# Minibinder variants against a Streptomyces acetyltransferase

The target is an acetyltransferase from Streptomyces.

Target sequence: MGVAIRTAGEEDRELLVRLLDDAFQDDPVSGWVFPGAEYRRTTHHRLMGAFTDIVLAGGRIDVTEDGSACALWMSMPADDHGAGDPADDEGPARVRRAVDPENERVEMISRLTAGVHPTGRAHEYLWMIGVVPGRQGEGLGTALIDSVLERCDREGLPAYLEASSARSRLLYERLGFAPAHEPLQLPDGPRMWPMWREPRTP

Starting binder and first baseline: MFSLYPNFGRYYSSATRRALKYLVYYTLAAAEAAEDLDDEDLADFQSDLLKEIMSELTPAEQAAFKKAFNLVHGDYDDYIR

This is the structural model for those sequences.
């Protein structure tokens, strides 16, 4: 039985923030950005809020009809465009200030991942994917990803992500993702795995 | 799965993009060296690598690199010997 998936809108913001906050509480990268369970429980939702707002405004969020899983996508252009917006270089700092001005890791992670993100080819970027605790292993994440990868295959588009755990890396390998870069070692923290998927043509 | 604002790539200058690639290069190289070198040799390696990186960068790239380096590793000037 397939799971029904819909595109999220602004009316889904509170649901999405709660979903992502819950799904990533035990994620190694979230744990590194927000060290300490109490700090993470009280503050991490602000980061999920900032990300949700960014992707609702500039990307696409798919969510299961029952609100148990979501995927945050950005369509990335081929061209390297020069600066022209006064907000250039300030995006990660704005997110940090909205989340916790003293938490430099909120900004550090954005700078480090931007450094490994491939340029030169248009592609779909899976920014985040979350499944509520207790529903993991039911294929919800795969269902969300498959819908976009089918479009990628039809349109000849690559896909990109940074896996945050060894387990999720295995899932992405089964979906056709391969290493795009050596693992990114966060300072005093876990590794992330940049991965790239070429489209599959008939 | 943490990234910049959706349109950040459109607003990054080429200088900033190149600086961030060098930041990743430094971060990985220093981590690898730390596995093999004692504190004094590591400090010399880090300083030499940073000087080499700076010699490859334009002034705009150097400014972007130092800004990002300071967030990731701490004050750049403390690493130079």
């Amino acid at each position: 039985m397939g799971v029904a998936i819909r595109t999220a809108g602004e009316e889904d913001r509170e649901l999405l923030v709660r979903l992502l906050d819950d799904a990533f509480q035990d994620d190694p990268v979230s744990g590194w950005v927000f060290p300490g369970a109490e700090y993470r429980r009280t503050t991490h939702h602000r980061l999920m809020g900032a990300f949700t707002d960014i992707v609702l405004a500039g990307g696409r969020i798919d969510v299961t009809e029952d609100g148990s899983a979501c995927a945050l996508w950005m369509s990335m252009p081929a061209d390297d465009h020069g600066a022209g917006d006064p907000a250039d270089d300030e995006g990660p700092a704005r997110v940090r200030r909205a989340v916790d001005p003293e938490n430099e890791r909120v900004e550090m992670i954005s700078r480090l991942t931007a450094g490994v993100h491939p340029t030169g080819r248009a592609h779909e970027y899976l920014w985040m994917i979350g499944v509520v605790p207790g529903r993991q292993g039911e294929g919800l994440g795969t269902a969300l990803i498959d819908s976009v990868l089918e479009r990628c295959d039809r349109e000849g588009l690559p896909a990109y992500l940074e896996a945050s755990s060894a387990r999720s890396r295995l899932l992405y390998e089964r979906l056709g993702f391969a290493p795009a870069h050596e693992p990114l070692q966060l300072p005093d923290g876990p590794r992330m795995w940049p991965m790239w998927r070429e489209p599959r043509t008939p | 799965m943490f990234s910049l604002y959706p349109n950040f790539g459109r607003y990054y200058s080429s200088a900033t993009r190149r600086a961030l690639k060098y930041l990743v290069y430094y971060t990985l190289a220093a981590a690898e060296a730390a596995e093999d070198l004692d504190d004094e040799d590591l400090a010399d390696f880090q300083s030499d690598l940073l000087k080499e990186i700076m010699s490859e960068l334009t002034p705009a790239e150097q400014a972007a690199f130092k800004k990002a380096f300071n967030l990731v590793h701490g004050d750049y000037d403390d690493y130079i010997r």

All structures and binding effects described here are computed predictions, not laboratory measurements.

## L4F + L23F

Predicted affinity for the L4F + L23F variant drops steeply. In the baseline, binder loop residue Leu4 only grazes target Trp127, while binder Leu23, in helix 1, rests against target Leu112. The variant has no reliable pose, so crowding by either larger ring is only a possibility. Neither mutation is kept.

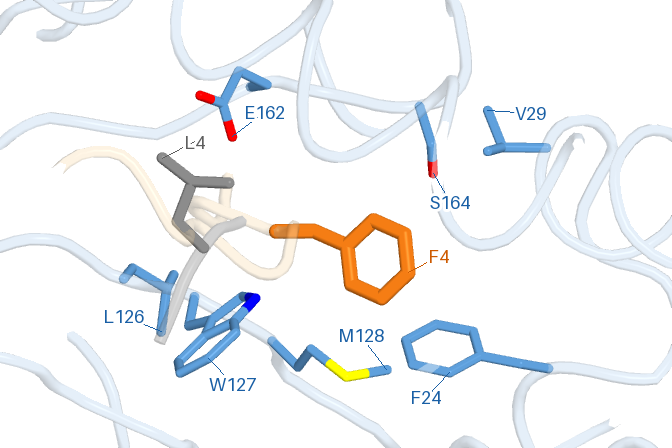
L4F overlaid on the baseline pose, with the old side chain gray, the new one orange and target residues, including Trp127 and Met128, blue. Here and below, any dashes link polar atoms that lie close in one sampled model; the text counts only contacts that most of the models share.

## L4Y + R17M

With L4Y + R17M, modelled binding improves over the baseline. Binder Tyr4 brushes target Trp127, as leucine did. In helix 1, binder Met17 gives up arginine's salt bridge to target Asp80 and lightly touches target Ala114 and Thr119. The gain may be indirect: binder Tyr12 now meets target Pro92, and binder Ser13 hydrogen-bonds to target Asp89. This variant becomes the baseline.

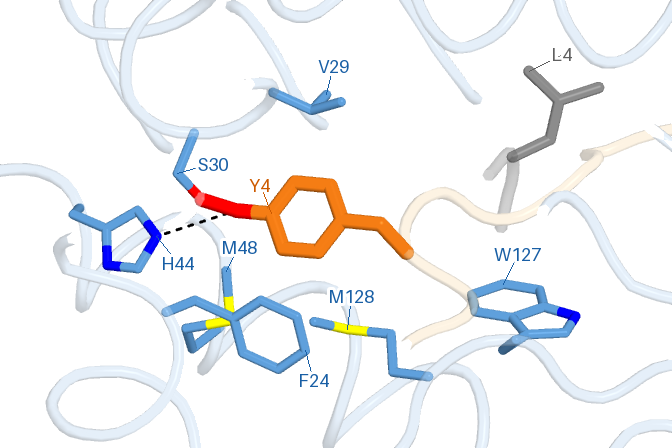
L4Y near target Phe24 and Trp127, with the old binder overlaid on the new pose.

## N7D + R10L

Judged against the baseline, N7D + R10L confers greatly diminished predicted binding. Binder Asn7 has no stable partner beforehand, but binder Arg10 hydrogen-bonds to the backbone of target Ser75, which a leucine side chain cannot do. Both mutations also make the loop less positive, possibly a poor match for nearby target acids. No dependable pose emerges, and the baseline stands.

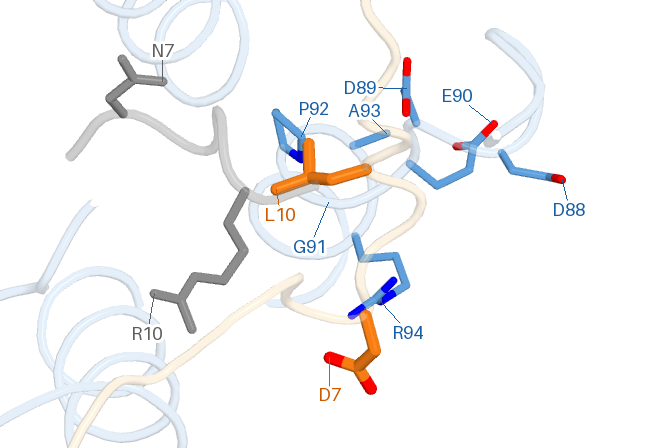
N7D + R10L overlaid on the baseline pose, near target Asp88, Asp89 and Glu90.

## Y5L + N7V

Y5L + N7V yields a binder expected to grip the target far less firmly. Binder Tyr5 only skims target Thr113, Tyr125 and Trp127, and binder Asn7 holds no steady contact. These sparse loop contacts do not explain why the variant cannot be placed reliably. It is dropped.

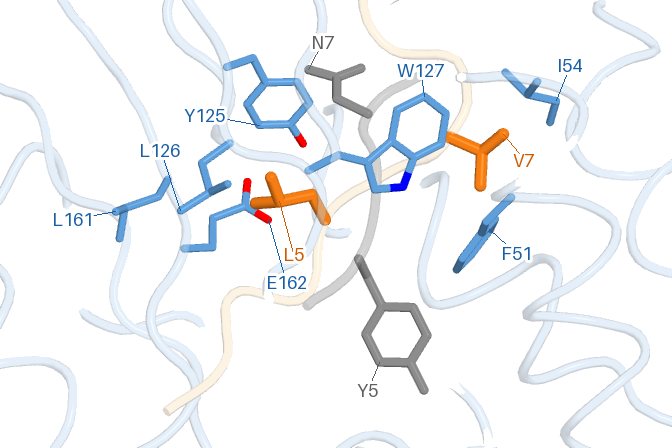
Y5L + N7V near target Phe51, Tyr125 and Trp127.

## N7V + L20W

Built into the baseline, N7V + L20W sharply loosens computed binding. Binder Leu20, in helix 1, lies against target Arg111, where tryptophan may be too bulky. However, the variant's pose is uncertain, and it shares N7V with the previous one, so the loop mutation could equally be responsible. Neither is retained.

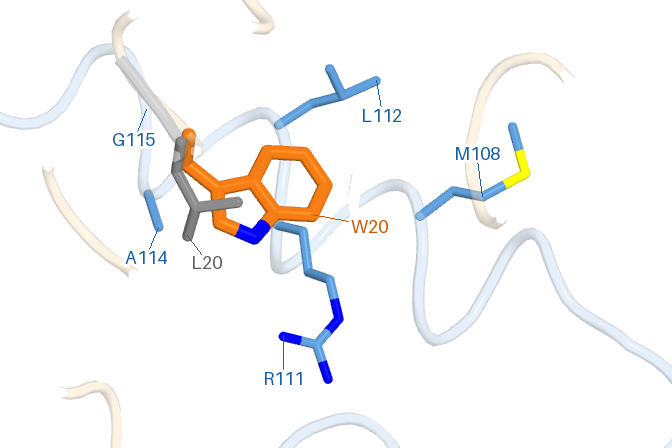
L20W overlaid on the baseline pose, near target Arg111 and Leu112.

## F2M + V24F

Predicted affinity for F2M + V24F falls a long way. Binder Phe2, in the loop, contacts target Phe24, while binder Val24, in helix 1, nestles among target Leu112, Gly115, Val116 and Leu184. A site that suits compact valine may lack room for a ring, though no trustworthy pose confirms this. The baseline is unchanged.

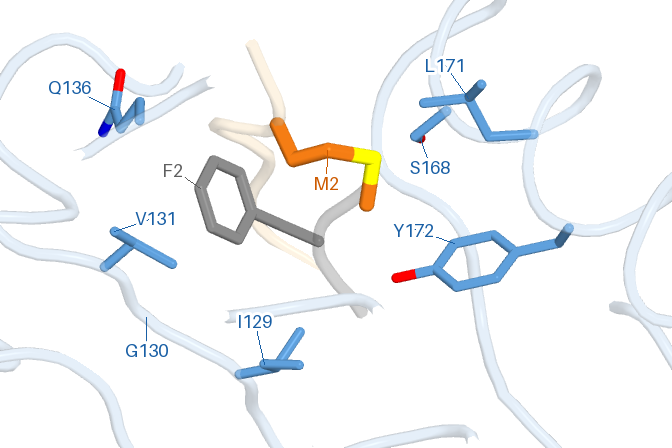
F2M overlaid on the baseline pose, near target Ile129, Gly130 and Val131.

## Y5A + Y12R

With Y5A + Y12R, predicted binding improves on the baseline. Where tyrosine made only glancing contact, binder Ala5 sits against target Tyr125 and Trp127 and forms a backbone-to-backbone hydrogen bond with the latter. A small side chain plausibly lets the main chain approach, and binder Tyr4 also gains a backbone bond to target Glu162.

Binder Arg12 trades tyrosine's packing against target Asp89, Pro92 and Ala114 for backbone hydrogen bonds to target Gly82 and Asp89. Elsewhere, binder Phe2 and Pro6 pick up target Ala23 and Ile109 respectively, while binder Ser13 loses a bond to target Asp89. The mutations' effects cannot be separated, and both enter the baseline.

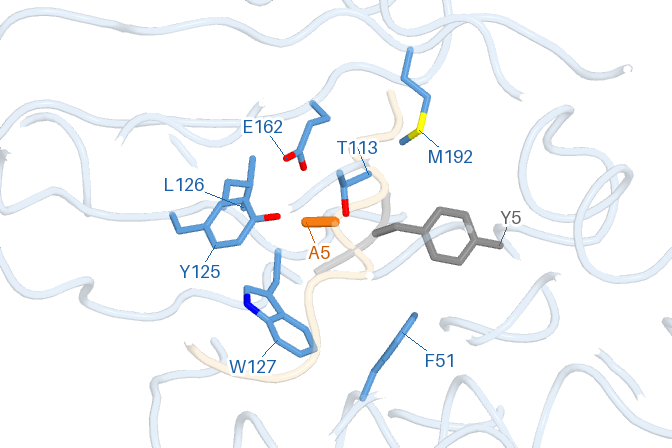
Y5A near target Tyr125, Trp127 and Glu162.

## S3F + Y4L + G9R + R12Y

Against the baseline, S3F + Y4L + G9R + R12Y confers improved modelled binding. The pose shifts and the loop's roles are redistributed. Binder Phe3 exchanges serine's hydrogen bonds to the backbone of target Leu126 and Glu162 for hydrophobic contact with target Phe51 and Met128. Those two were part of a broad patch covered by binder Tyr4, whose leucine replacement makes only light contact.

Binder Arg9, replacing a glycine with no steady partner, lies along target Met76 and His117, forms a salt bridge with target Asp80 and hydrogen-bonds to the backbone of target Pro118. Its long stem and charged tip suit this mixed surface. Restored binder Tyr12 swaps arginine's backbone bonds for packing against target Asp89 and Ala114 and a hydrogen bond to target Arg111. No single mutation can take the credit, and all four are carried forward.

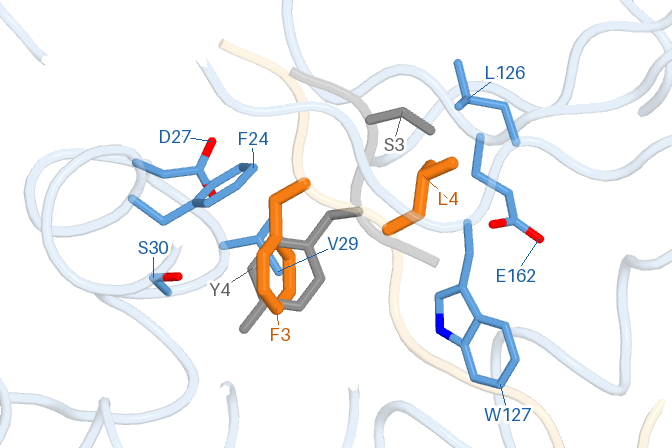
S3F + Y4L near target Phe24, Leu126, Trp127 and Glu162.

## F3L + L28K

F3L + L28K gives a binder predicted to hold the target much less firmly. Binder Leu3 merely brushes target Phe51 and Met128, where phenylalanine packed, suggesting that hydrophobicity without the ring's reach is insufficient. In helix 1, binder Lys28 loses leucine's contacts with target Glu182 and Gln185 and forms no salt bridge in return. Binder Arg10 gains one with target Asp80, but binder Tyr12 loses its bond to target Arg111. The baseline stays.

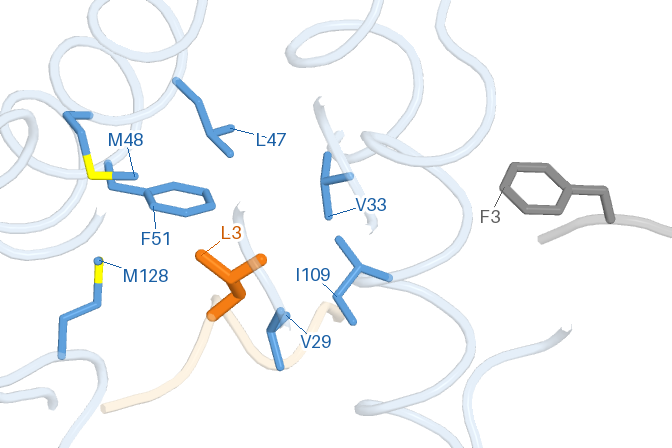
F3L near target Phe51 and Met128, with the old binder overlaid on the new pose.

## N7Y + M17R

Introduced into the baseline, N7Y + M17R greatly weakens predicted binding. Binder Asn7 hydrogen-bonds to target His117 in this baseline, a geometry that the much longer tyrosine may be unable to match. Binder Met17 only grazes target Ala114. Without a credible pose the cause stays open, and both mutations are discarded.

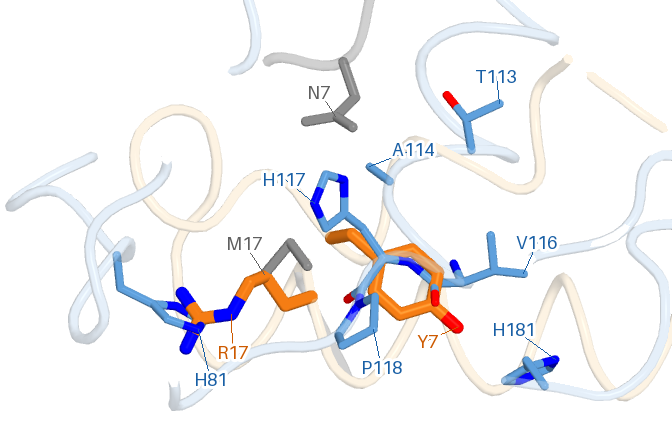
N7Y + M17R overlaid on the baseline pose, near target Ala114 and His117.

## A5Y + N7Y

Computed affinity for A5Y + N7Y plunges. The backbone of binder Ala5 hydrogen-bonds to target Tyr125 and Trp127, and binder Asn7 bonds to target His117. Two large rings could push this stretch of loop off the surface, though the variant finds no convincing placement to show it. It is set aside.

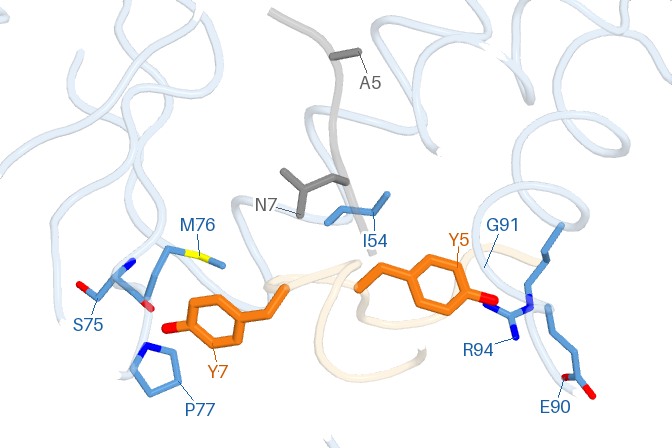
A5Y + N7Y overlaid on the baseline pose, near target Ile54, Met76 and Arg94.

## S14P + M17R

With S14P + M17R, modelled binding deteriorates severely. Binder Ser14 and Met17, both in helix 1, scarcely reach target His81 and Ala114 respectively, so lost contacts explain little. Proline might distort the junction of loop and helix, but the pose is unresolved and M17R may also contribute. The baseline holds.

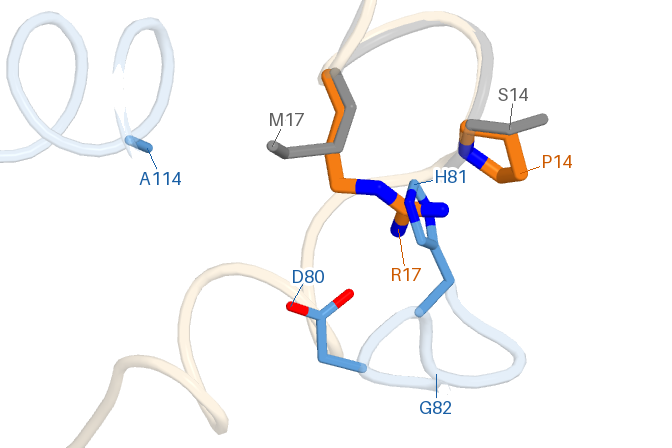
S14P + M17R overlaid on the baseline pose, near target Asp80, His81 and Ala114.

## F3D + P6I + F8S + E35K

Relative to the baseline, F3D + P6I + F8S + E35K confers far poorer predicted binding. Binder Asp3 loses the hydrophobic contact with target Phe51 and Met128. Binder Ile6 only skims target Ile54 and Trp127, whereas proline fitted against target Phe51 and Trp127. Binder Ser8 gives up the ring's packing across target Gly91, Pro92, Val95 and Ser110. In helix 1, binder Lys35 turns a salt bridge with target Arg191 into a close pairing of positive charges. Each is a plausible cost, and none is kept.

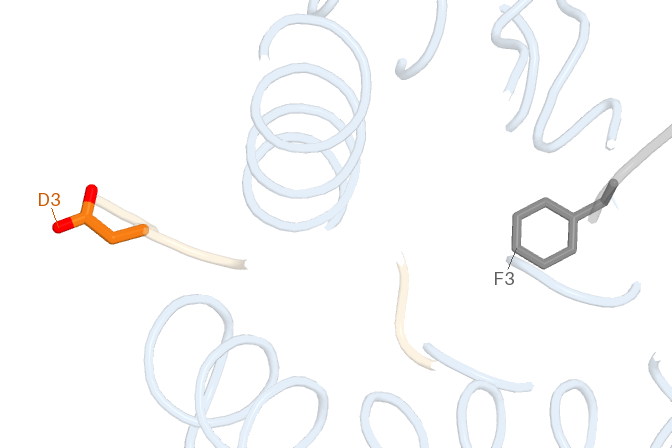
F3D with the old binder overlaid on the new pose and no target residue close enough to draw.

## L4F + M17R

L4F + M17R produces a binder with a much weaker expected grip. Unlike the loosely engaged leucine, binder Phe4 settles against target Ile54, Gly91 and Pro92. The pose shifts, however, and binder Phe8 loses those last two partners, suggesting that the rings compete for one surface. Binder Arg17 trades a faint contact with target Ala114 for one with target Asp80, without recovering its original salt bridge. The variant is dropped.

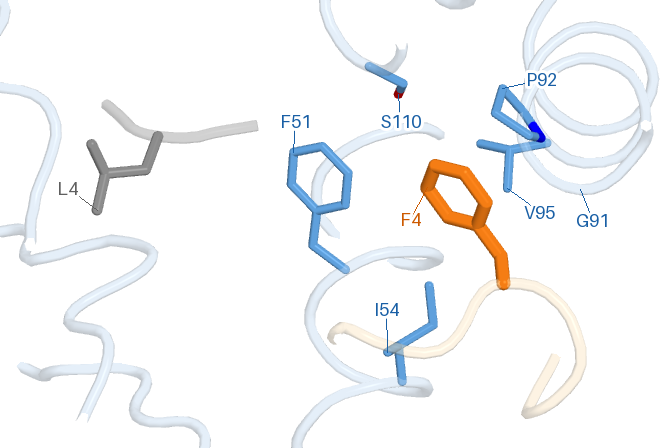
L4F near target Ile54, Gly91 and Pro92, with the old binder overlaid on the new pose.

## N7H + K21Y

Added to the baseline, N7H + K21Y loosens modelled binding drastically. Histidine can form hydrogen bonds, but its ring may not reproduce the bond from binder Asn7 to target His117. Binder Lys21, in helix 1, has only marginal contact with target Gly115 and Thr119. No reliable pose distinguishes the two effects, and neither mutation is adopted.

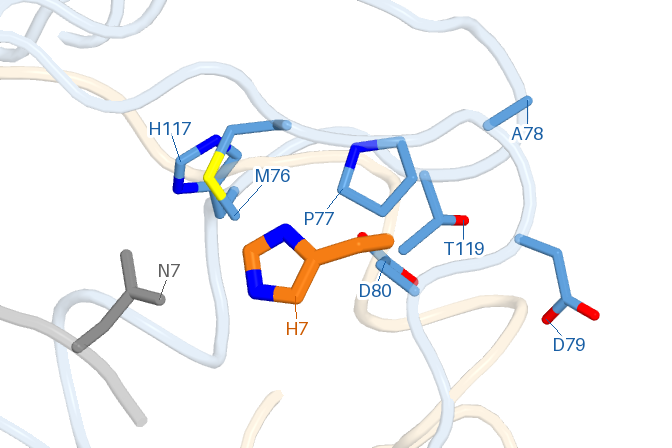
N7H overlaid on the baseline pose, near target Met76, Asp80 and His117.

## N7M + Y12H

Predicted affinity for N7M + Y12H goes down sharply. Methionine lacks the amide of binder Asn7, the partner of target His117. Histidine is shorter than binder Tyr12 and may fail both to cover target Asp89 and Ala114 and to reach target Arg111. The binding mode is uncertain, and the baseline remains.

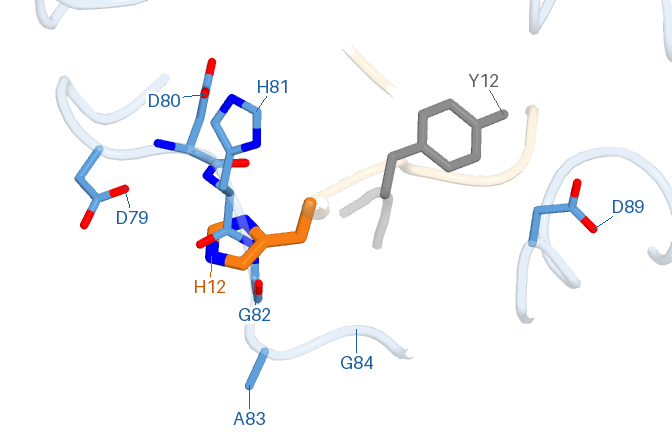
Y12H overlaid on the baseline pose, near target Asp80, Gly82 and Asp89.

## M1H + F3Y + N7L + Y12K

With M1H + F3Y + N7L + Y12K, computed binding worsens greatly. The mutations add polarity where binder Met1 meets target Phe24 and where binder Phe3 meets target Phe51 and Met128. They also remove the binder's Asn7 amide and Tyr12 phenol, partners of target His117 and Arg111. Any of these could matter, as no dependable pose results. None is carried forward.

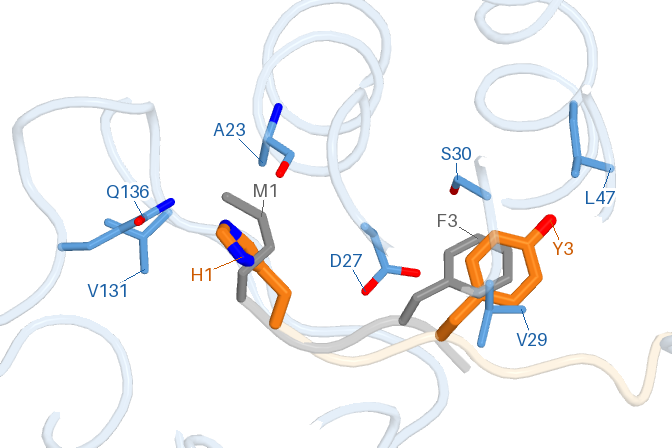
M1H + F3Y near target Ala23, Val29 and Leu47.

## Y12M + T16E + V24E + E32A

Compared with the baseline, Y12M + T16E + V24E + E32A confers much weaker predicted binding. Binder Glu24 would bury a charge among target Leu112, Val116 and Leu184, and binder Met12 lacks tyrosine's hydroxyl for bonding to target Arg111. These look costlier than the other helix 1 changes, since binder Thr16 has no stable partner and binder Glu32 hardly reaches target Arg191. The variant cannot be placed with confidence and is not kept.

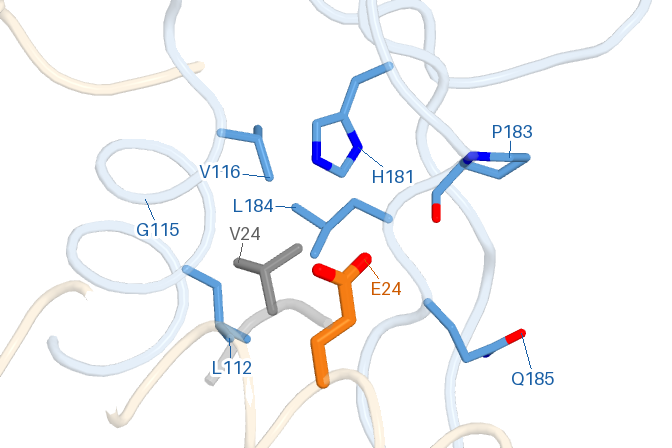
V24E near target Leu112, Val116 and Leu184.

## S3F + Y5A + G9R + R17M

The best design overall is the baseline established by S3F + Y4L + G9R + R12Y, which is predicted to bind far better than the start. Binder positions 4 and 12 have returned to their original residues, leaving S3F + Y5A + G9R + R17M as the net change.

Final sequence: MFFLAPNFRRYYSSATMRALKYLVYYTLAAAEAAEDLDDEDLADFQSDLLKEIMSELTPAEQAAFKKAFNLVHGDYDDYIR

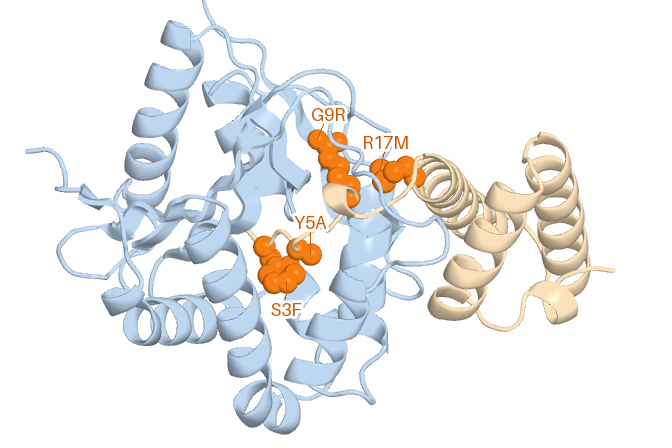
The final complex, with the target pale blue, the binder pale orange and side chains that differ from the start as orange spheres.

## What the predictions favor

In the binder's N-terminal loop, the predictions favor Phe3 against target Phe51 and Met128, small Ala5 and rigid Pro6 beside target Trp127, and Phe8 over target Gly91 and Pro92. Polar anchors accompany this packing: binder Asn7, Arg9 and Tyr12 pair with target His117, Asp80 and Arg111 respectively.

Along binder helix 1, they favor aliphatic side chains at 20, 23, 24 and 28, methionine over arginine at 17, and an acid at 35 facing target Arg191. Binder Leu71 and Val72, in helix 3, add hydrophobic contact around target Met108 but are never varied.

The predictions argue against bulk at binder position 5, phenylalanine at 4, a ring or an acid at 24, and lysine at 28 or 35. Every variant replacing binder Asn7 also fares far worse. Because all mutations come in combination, each single-position preference remains an inference.